# Side-chain replacements in a nanobody against a putative transcriptional regulator

The target is a putative transcriptional regulator from Alphaproteobacteria, possibly a single domain of it: MSGMPLIAGCLIGGICGLRSSMGDIQNRLGRNVARLRKAAGMSQETFADHVPIARSYISDIERGARNPTIEVVERLAKALGVNAGTLLD

The starting binder is a nanobody (VHH) of 120 residues: QVQLQESGGGLVQAGGSLRLSCAASGSGFSFILMGWYRQAPGKQRELVAHSTYAGGTDYADSVKGRFTISRDNAKNTVYLQMNSLKPEDTAVYYCNAVAVYSSGDIYEYWGQGTQVTVSS

This is the structural model for those sequences.
């Protein structure tokens, strides 16, 4: 068992301490935005219009490829009707 | 626990108007989507209109220009103003809402339905 991470991307034992940790919060944000947008029945384009923000920016956020400012996170949250903390958990 | 309470249904002559209301009870959540579906006898339930928290709206083609959805986020209430009613609008109308709790959990809720009957 061991906290012996091999290098990056531990494959054995299910322990993975070196996945892109810099992108972990970006991935959580992206998943939460996508989940809530879909639950509200909105396409990426429709949601982008409501924020407002470019559609490509929404796409980047949802796939975890962008580190938006806190101000942008708050605008996303307001467009969805949730607290910003809900997006970051 | 969330409960949805519809009101405003009834019998009306073709060309008339009705206003449906749906008030949501409960606390600890936000409604990211509220709206209305309808089901006529022998047909599948269909979307009539949705309203997102930010005020975006979406309508079935069959009701565009005749129905208007609105919501009051402070009261967790959604309204459907139905004008120029046709016999084809006869159905049970259901309030629908999607709630997000502070935990991030998402729940969908349905009202019990209110009958709208449009006579020719």
């Amino acid at each position: 068992m061991s906290g012996m991470p091999l290098i990056a991307g531990c494959l054995i034992g299910g322990i993975c301490g070196l996945r892109s940790s810099m992108g972990d919060i970006q991935n959580r944000l992206g998943r939460n935005v996508a989940r809530l947008r879909k639950a509200a029945g909105m396409s990426q384009e429709t949601f982008a219009d409501h924020v407002p923000i470019a559609r490509s920016y929404i796409s980047d956020i949802e796939r975890g490829a962008r580190n938006p400012t806190i101000e942008v996170v708050e605008r996303l949250a307001k467009a969805l009707g949730v607290n910003a903390g809900t997006l970051l958990d | 626990q969330v409960q949805l309470q519809e009101s405003g249904g009834g019998l009306v002559q073709a060309g008339g108007s009705l206003r449906l209301s749906c008030a949501a009870s409960g606390s600890g959540f936000s409604f990211i989507l509220m709206g209305w579906y309808r089901q006529a006898p022998g047909k599948q339930r269909e979307l009539v209109a949705h309203s997102t928290y930010a005020g975006g709206t979406d309508y079935a083609d069959s009701v565009k220009g005749r129905f208007t959805i609105s919501r009051d986020n402070a009261k967790n209430t959604v309204y459907l103003q139905m004008n120029s009613l046709k016999p084809e609008d006869t159905a049970v109308y259901y309030c629908n809402a999607v709630a997000v709790y502070s935990s991030g959990d998402i729940y969908e809720y349905w009202g019990q339905g209110t009958q709208v009957t449009v006579s020719s």

The site is largely helical. It comprises the target's Asn32, Arg35, Leu36, Ala39, Ala40, Thr46, His50, Lys78, Ala79, Leu80 and Thr86 in helices, and Gly41, Met42, Gly81, Val82 and Asp89 in loops.

All structures and effects on binding described here are computed, not measured. Numbering is sequential along each chain and follows no antibody scheme. Every replacement is made in the binder's loops (CDR1 to CDR3), and each trial is compared with the baseline, the best design so far. The first baseline is the starting nanobody, which cannot be placed reliably on the target.

## Trial 1: asparagine in place of Tyr53, phenylalanine in place of Val100

Asparagine in place of Tyr53 and phenylalanine in place of Val100 amount to a predicted setback. CDR2 loses an aromatic ring while CDR3 gains one. The variant's placement is also uncertain, so no contact explains the result, and neither replacement is kept.

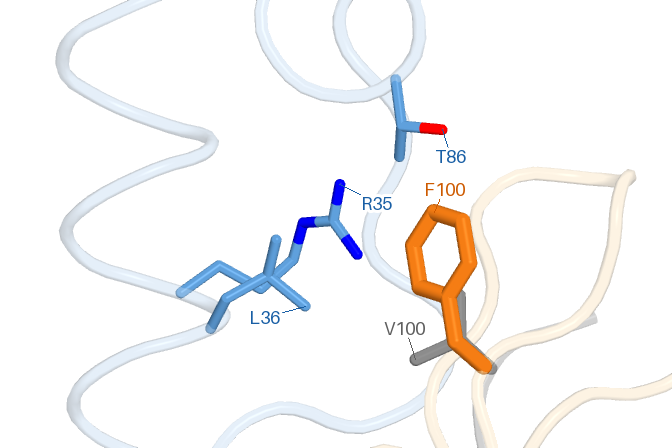
Phenylalanine (orange) in place of Val100 (gray) with target Arg35, Leu36 and Thr86 (blue), the old binder laid onto the new pose. Each close-up shows one of several predicted models, with close polar atoms joined by dashes; only those that persist from model to model count as bonds in the text.

## Trial 2: phenylalanine in place of Tyr53, isoleucine in place of Val98

The variant with phenylalanine in place of Tyr53 and isoleucine in place of Val98 is predicted to bind about as well as the baseline. Both changes are conservative, removing a hydroxyl from CDR2 and adding a carbon to CDR3. The pose stays unresolved and the baseline stands.

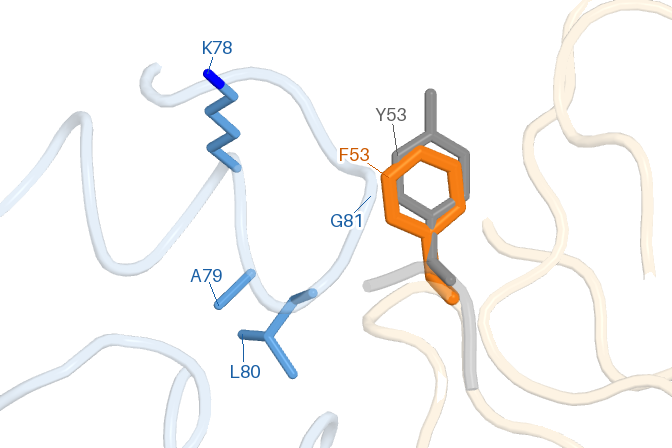
Phenylalanine in place of Tyr53, with target Lys78, Ala79, Leu80 and Gly81.

## Trial 3: lysine in place of Leu33

Given lysine in place of Leu33, the binder is expected to bind no differently. A branched hydrophobic side chain in CDR1 becomes flexible and positively charged, but no dependable interface appears. The baseline is unchanged.

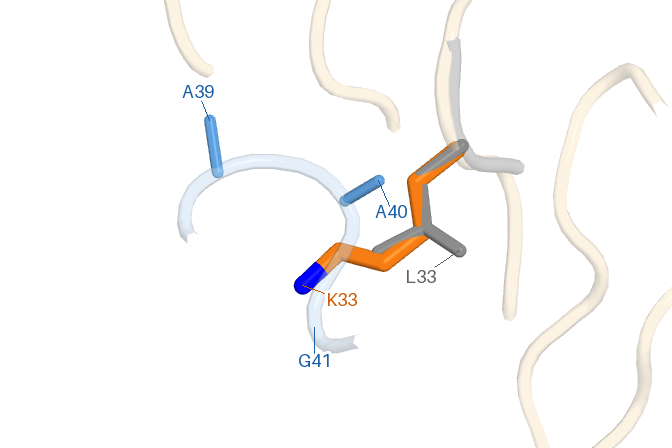
Lysine in place of Leu33, with target Ala39, Ala40 and Gly41.

## Trial 4: tyrosine in place of Leu33, valine in place of Ile106

With tyrosine in place of Leu33 and valine in place of Ile106, the binder ranks below the baseline in predicted binding. Either the added bulk in CDR1 or the reduced hydrophobic surface in CDR3 could be responsible, and no reliable pose distinguishes them. Both are discarded.

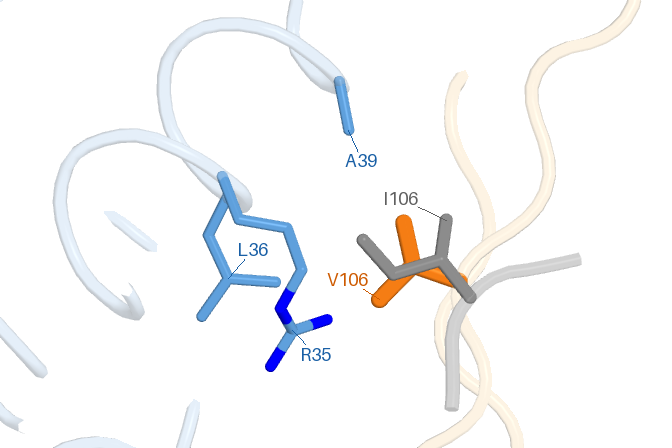
Valine in place of Ile106, with target Arg35, Leu36 and Ala39.

## Trial 5: tyrosine in place of Ala54

Tyrosine in place of Ala54 amounts to a predicted setback and is dropped. This CDR2 position may accommodate a methyl group more readily than a ring, although there are no trustworthy contacts to support the inference.

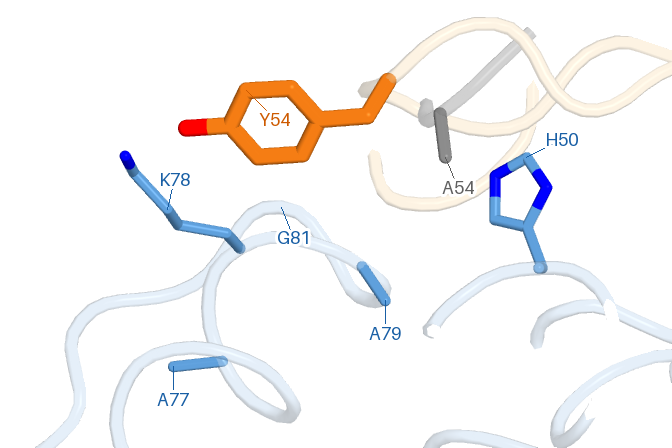
Tyrosine in place of Ala54, with target His50, Lys78, Ala79 and Gly81.

## Trial 6: phenylalanine in place of Tyr53, proline in place of Val98

The variant with phenylalanine in place of Tyr53 and proline in place of Val98 is predicted to bind worse and is set aside. Its placement remains uncertain. It differs from the neutral variant of trial 2 only at position 98, which implicates proline, perhaps because its ring constrains the backbone at the base of CDR3.

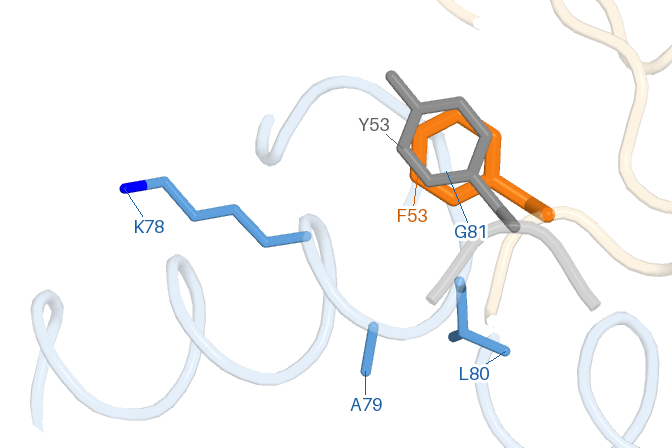
Phenylalanine in place of Tyr53, with target Lys78, Ala79, Leu80 and Gly81.

## Trial 7: glutamine in place of Ser102

Given glutamine in place of Ser102, the binder is expected to bind much as before. The longer polar side chain could reach further from CDR3, but no settled pose emerges, and serine stays.

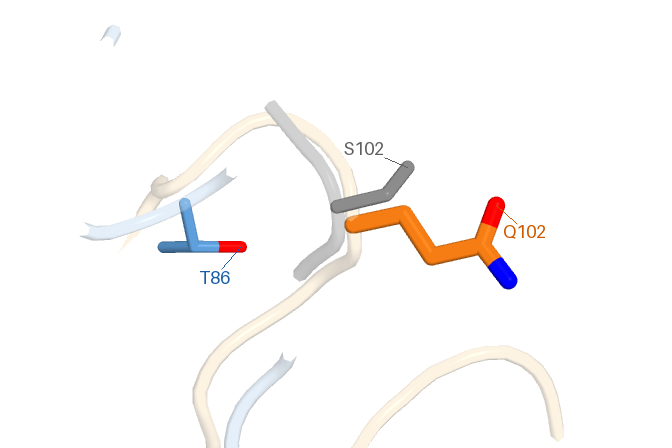
Glutamine in place of Ser102, with target Thr86.

## Trial 8: arginine in place of Leu33, serine in place of Ala54

With arginine in place of Leu33 and serine in place of Ala54, the binder ranks alongside the baseline in predicted binding. A positive charge in CDR1 and a small polar group in CDR2 together leave the docking undefined. Neither is retained.

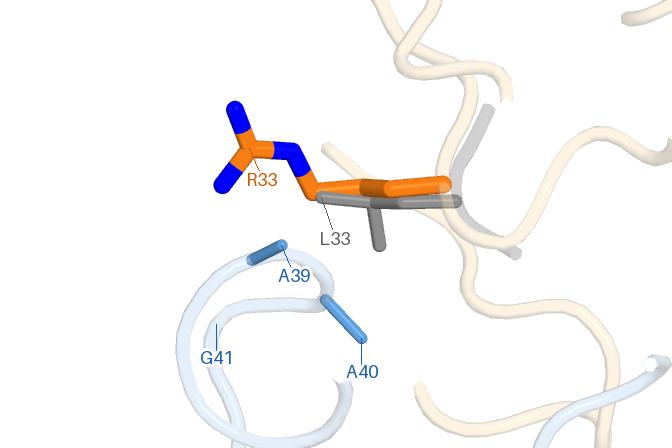
Arginine in place of Leu33, with target Ala39, Ala40 and Gly41.

## Trial 9: arginine in place of Thr52

Arginine in place of Thr52 amounts to a neutral change in the prediction and is not adopted. Since neither design has a reliable pose, the result says little about how much room this CDR2 position has in a formed interface.

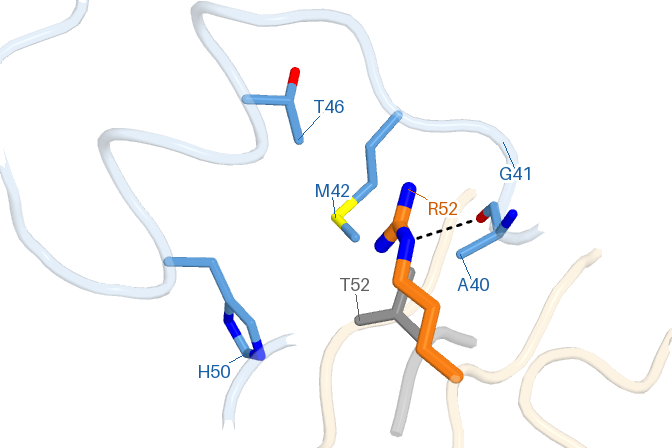
Arginine in place of Thr52, with target Ala40, Met42, Thr46 and His50.

## Trial 10: isoleucine in place of Leu33

The variant with isoleucine in place of Leu33 is predicted to bind worse. The two residues are isomers, so shape, with the branch moved closer to the backbone, is a likelier cause than size. No dependable contacts clarify the result, and the starting design remains the baseline.

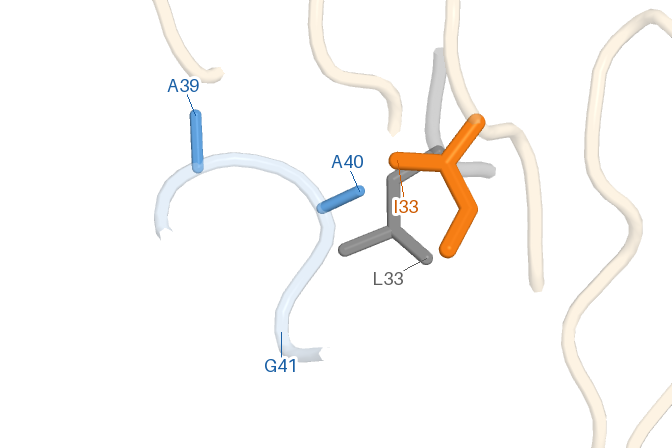
Isoleucine in place of Leu33, with target Ala39, Ala40 and Gly41.

## Trial 11: lysine in place of Leu33, methionine in place of Gly104

Given lysine in place of Leu33 and methionine in place of Gly104, the binder is expected to bind far better. A defined pose now appears, in which Lys33 in CDR1 rests against target Ala40 and Met104 in CDR3 grazes target Arg35.

Lysine alone is neutral in trial 3, so methionine makes the difference here, although whether it also needs the lysine is untested. Its light contact does not explain so large a gain. Replacing glycine may restrict the loop's flexibility while supplying a hydrophobic side chain. Both replacements enter the baseline.

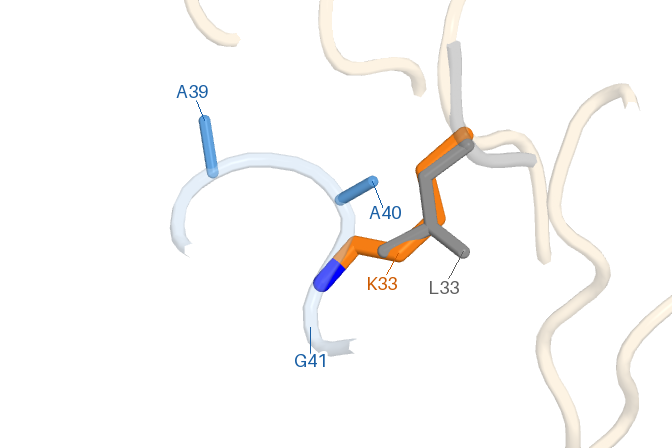
Lysine in place of Leu33, with target Ala39, Ala40 and Gly41.

## Trial 12: isoleucine in place of Ser30, lysine in place of Tyr53

With isoleucine in place of Ser30 and lysine in place of Tyr53, the binder ranks far below the baseline in predicted binding. Ser30 in CDR1 hydrogen-bonds to the backbone of target Gly81 and lies against target Val82, whereas isoleucine has no hydroxyl and only brushes Gly81. Tyr53 covers target Leu80 and Gly81, of which lysine retains only Gly81.

Elsewhere, the binder's Thr52 leaves target Met42, and its Val100 leaves target Leu36 and Val82. New contacts from the binder's Ser103 to target Asp89, and from its Met104 to target Asn32 and Arg35, evidently do not compensate. Either replacement could be responsible, and both are discarded.

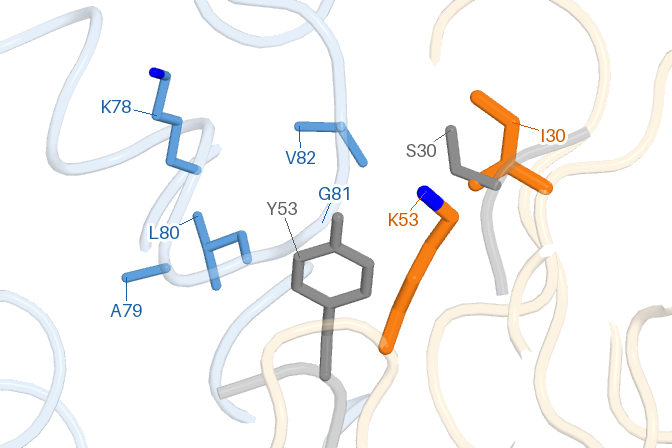
Isoleucine in place of Ser30 and lysine in place of Tyr53, with target Leu80, Gly81 and Val82.

## Trial 13: glutamate in place of Ile32, asparagine in place of Ser103

Glutamate in place of Ile32 and asparagine in place of Ser103 amount to a large predicted setback. In the baseline, Ile32 in CDR1 sits against target Ala39 and Ala40, while Ser103 in CDR3 hydrogen-bonds to target Asn32 and Asp89. The variant loses its defined pose. A carboxylate probably suits the two alanines poorly, and asparagine may not reproduce serine's bonding geometry, but the effects cannot be separated. Neither is kept.

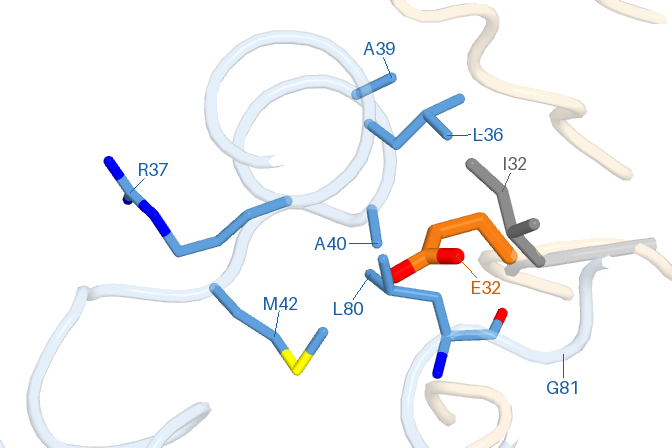
Glutamate in place of Ile32, with target Leu36, Ala39 and Ala40, the variant laid onto the earlier design's pose.

## Trial 14: tyrosine in place of Thr52

The variant with tyrosine in place of Thr52 is predicted to bind far worse. Threonine fits against target Ala40 and Met42, whereas with tyrosine the binder can no longer be placed reliably. A rigid ring is plausibly too large for this space. Arginine's neutrality in trial 9 is compatible with that reading, since that baseline has no defined interface to lose. The tyrosine is dropped.

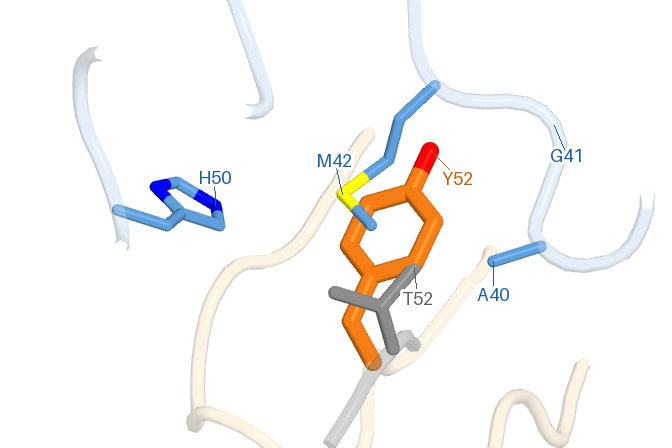
Tyrosine in place of Thr52, with target Ala40, Gly41, Met42 and His50.

## Trial 15: alanine in place of Gly56

Given alanine in place of Gly56, the binder is expected to bind better. Glycine in CDR2 makes only marginal contact with target His50, while alanine nestles against both His50 and target Met42. The added methyl group appears to fill a small gap, outweighing the loss of contact between the binder's Val100 and target Val82. Ala56 joins the baseline.

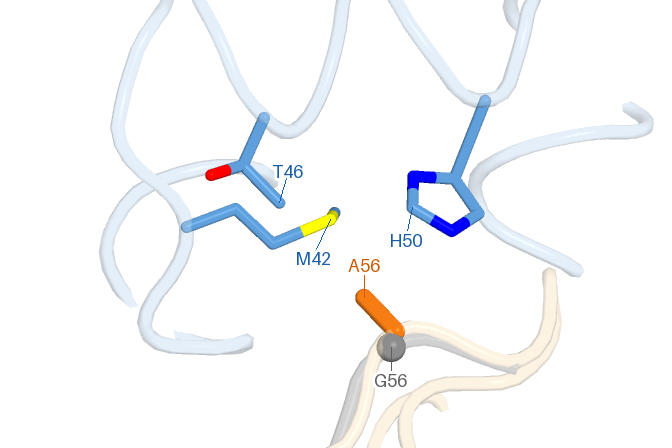
Alanine in place of Gly56, with target Met42, Thr46 and His50.

## Trial 16: serine in place of Thr52, threonine in place of Tyr101

With serine in place of Thr52 and threonine in place of Tyr101, the binder ranks above the baseline in predicted binding. Serine keeps threonine's contact with target Met42 but gives up target Ala40. In CDR3, Tyr101 has no consistent partner, whereas Thr101 lightly touches target Thr86. The binder's Met104 also gains a backbone hydrogen bond to target Arg35. Smaller side chains may let the loops settle more favorably, although neither replacement can be credited alone. Both are carried forward.

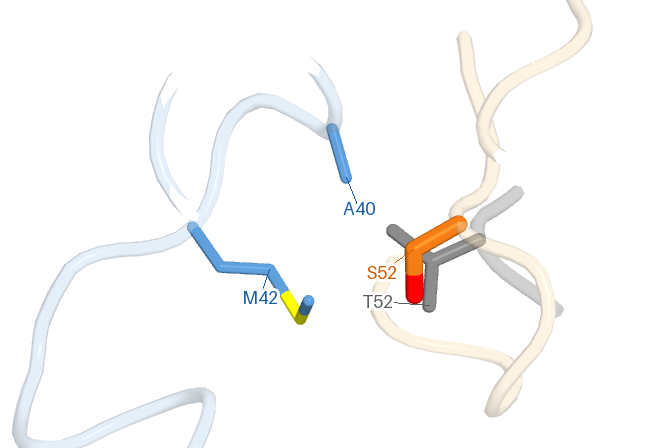
Serine in place of Thr52, with target Ala40 and Met42.

## Trial 17: serine in place of Tyr53, leucine in place of Ala54

Serine in place of Tyr53 and leucine in place of Ala54 amount to a large predicted setback. Serine gives up the ring's contacts with target Leu80 and Gly81 and merely skims target Ala79. Leucine keeps alanine's partners, target His50 and Ala79, and also reaches target Met42 and Phe47.

The binder's Ser30, Val98 and Val100 gain contact with target Gly81, Ala39 and Val82 respectively, while its Ile32 loses target Leu36. The added contacts do not rescue the variant. Loss of the ring, crowding by leucine, or both may explain the result, and the baseline stands.

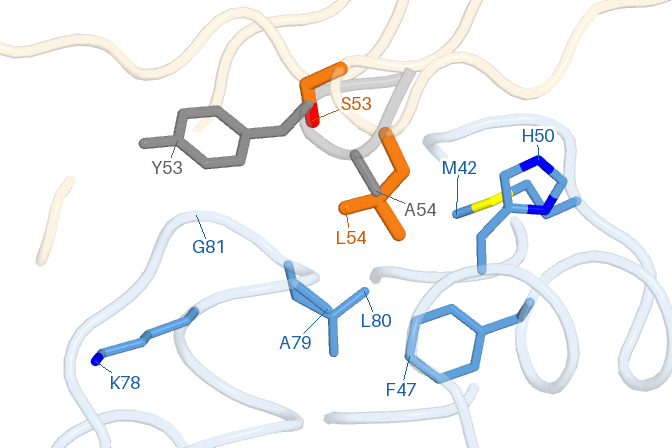
Serine in place of Tyr53 and leucine in place of Ala54, with target Met42, Phe47, His50, Ala79, Leu80 and Gly81.

## The resulting design

The best design is that of trial 16, carrying Lys33, Ser52, Ala56, Thr101 and Met104. Its interface is modelled with confidence, and it is predicted to bind far better than the starting nanobody.

Its sequence is: QVQLQESGGGLVQAGGSLRLSCAASGSGFSFIKMGWYRQAPGKQRELVAHSSYAGATDYADSVKGRFTISRDNAKNTVYLQMNSLKPEDTAVYYCNAVAVTSSMDIYEYWGQGTQVTVSS

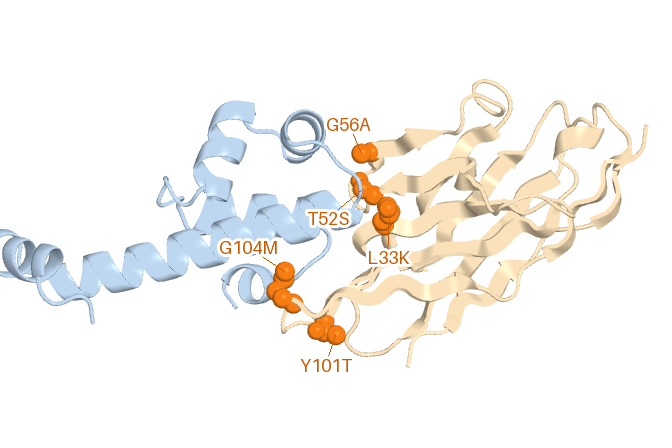
The final complex, with the target in pale blue, the binder in pale orange and side chains that differ from the start as orange spheres.

## What this target wants from a binder

The predictions favor hydrophobic side chains along the target's helical surface around Leu36. The binder's Ile32 covers target Leu36, Ala39 and Ala40, with Lys33 also meeting Ala40. From CDR3, Val100 meets target Leu36, and Ile106 lies against target Arg35, Leu36 and Ala39. The binder's Met104 spans target Asn32, Arg35, Leu36 and Thr86 and makes a backbone hydrogen bond to Arg35.

Around target Met42, His50 and Ala79, the predictions favor small residues in CDR2: serine at 52 and alanine at 54 and 56. Near target Leu80, Gly81 and Val82, they favor retaining the aromatic ring of the binder's Tyr53 and the hydroxyl of its Ser30, although these positions are changed only in paired trials.

Single replacements argue against tyrosine at binder positions 52 and 54 and isoleucine at 33, and a matched comparison argues against proline at 98. Paired trials suggest, less firmly, avoiding a negative charge at 32, leucine at 54 and polar, non-aromatic residues at 53. Overall, the predictions favor side chains that fit the available space over those that simply touch more of the target.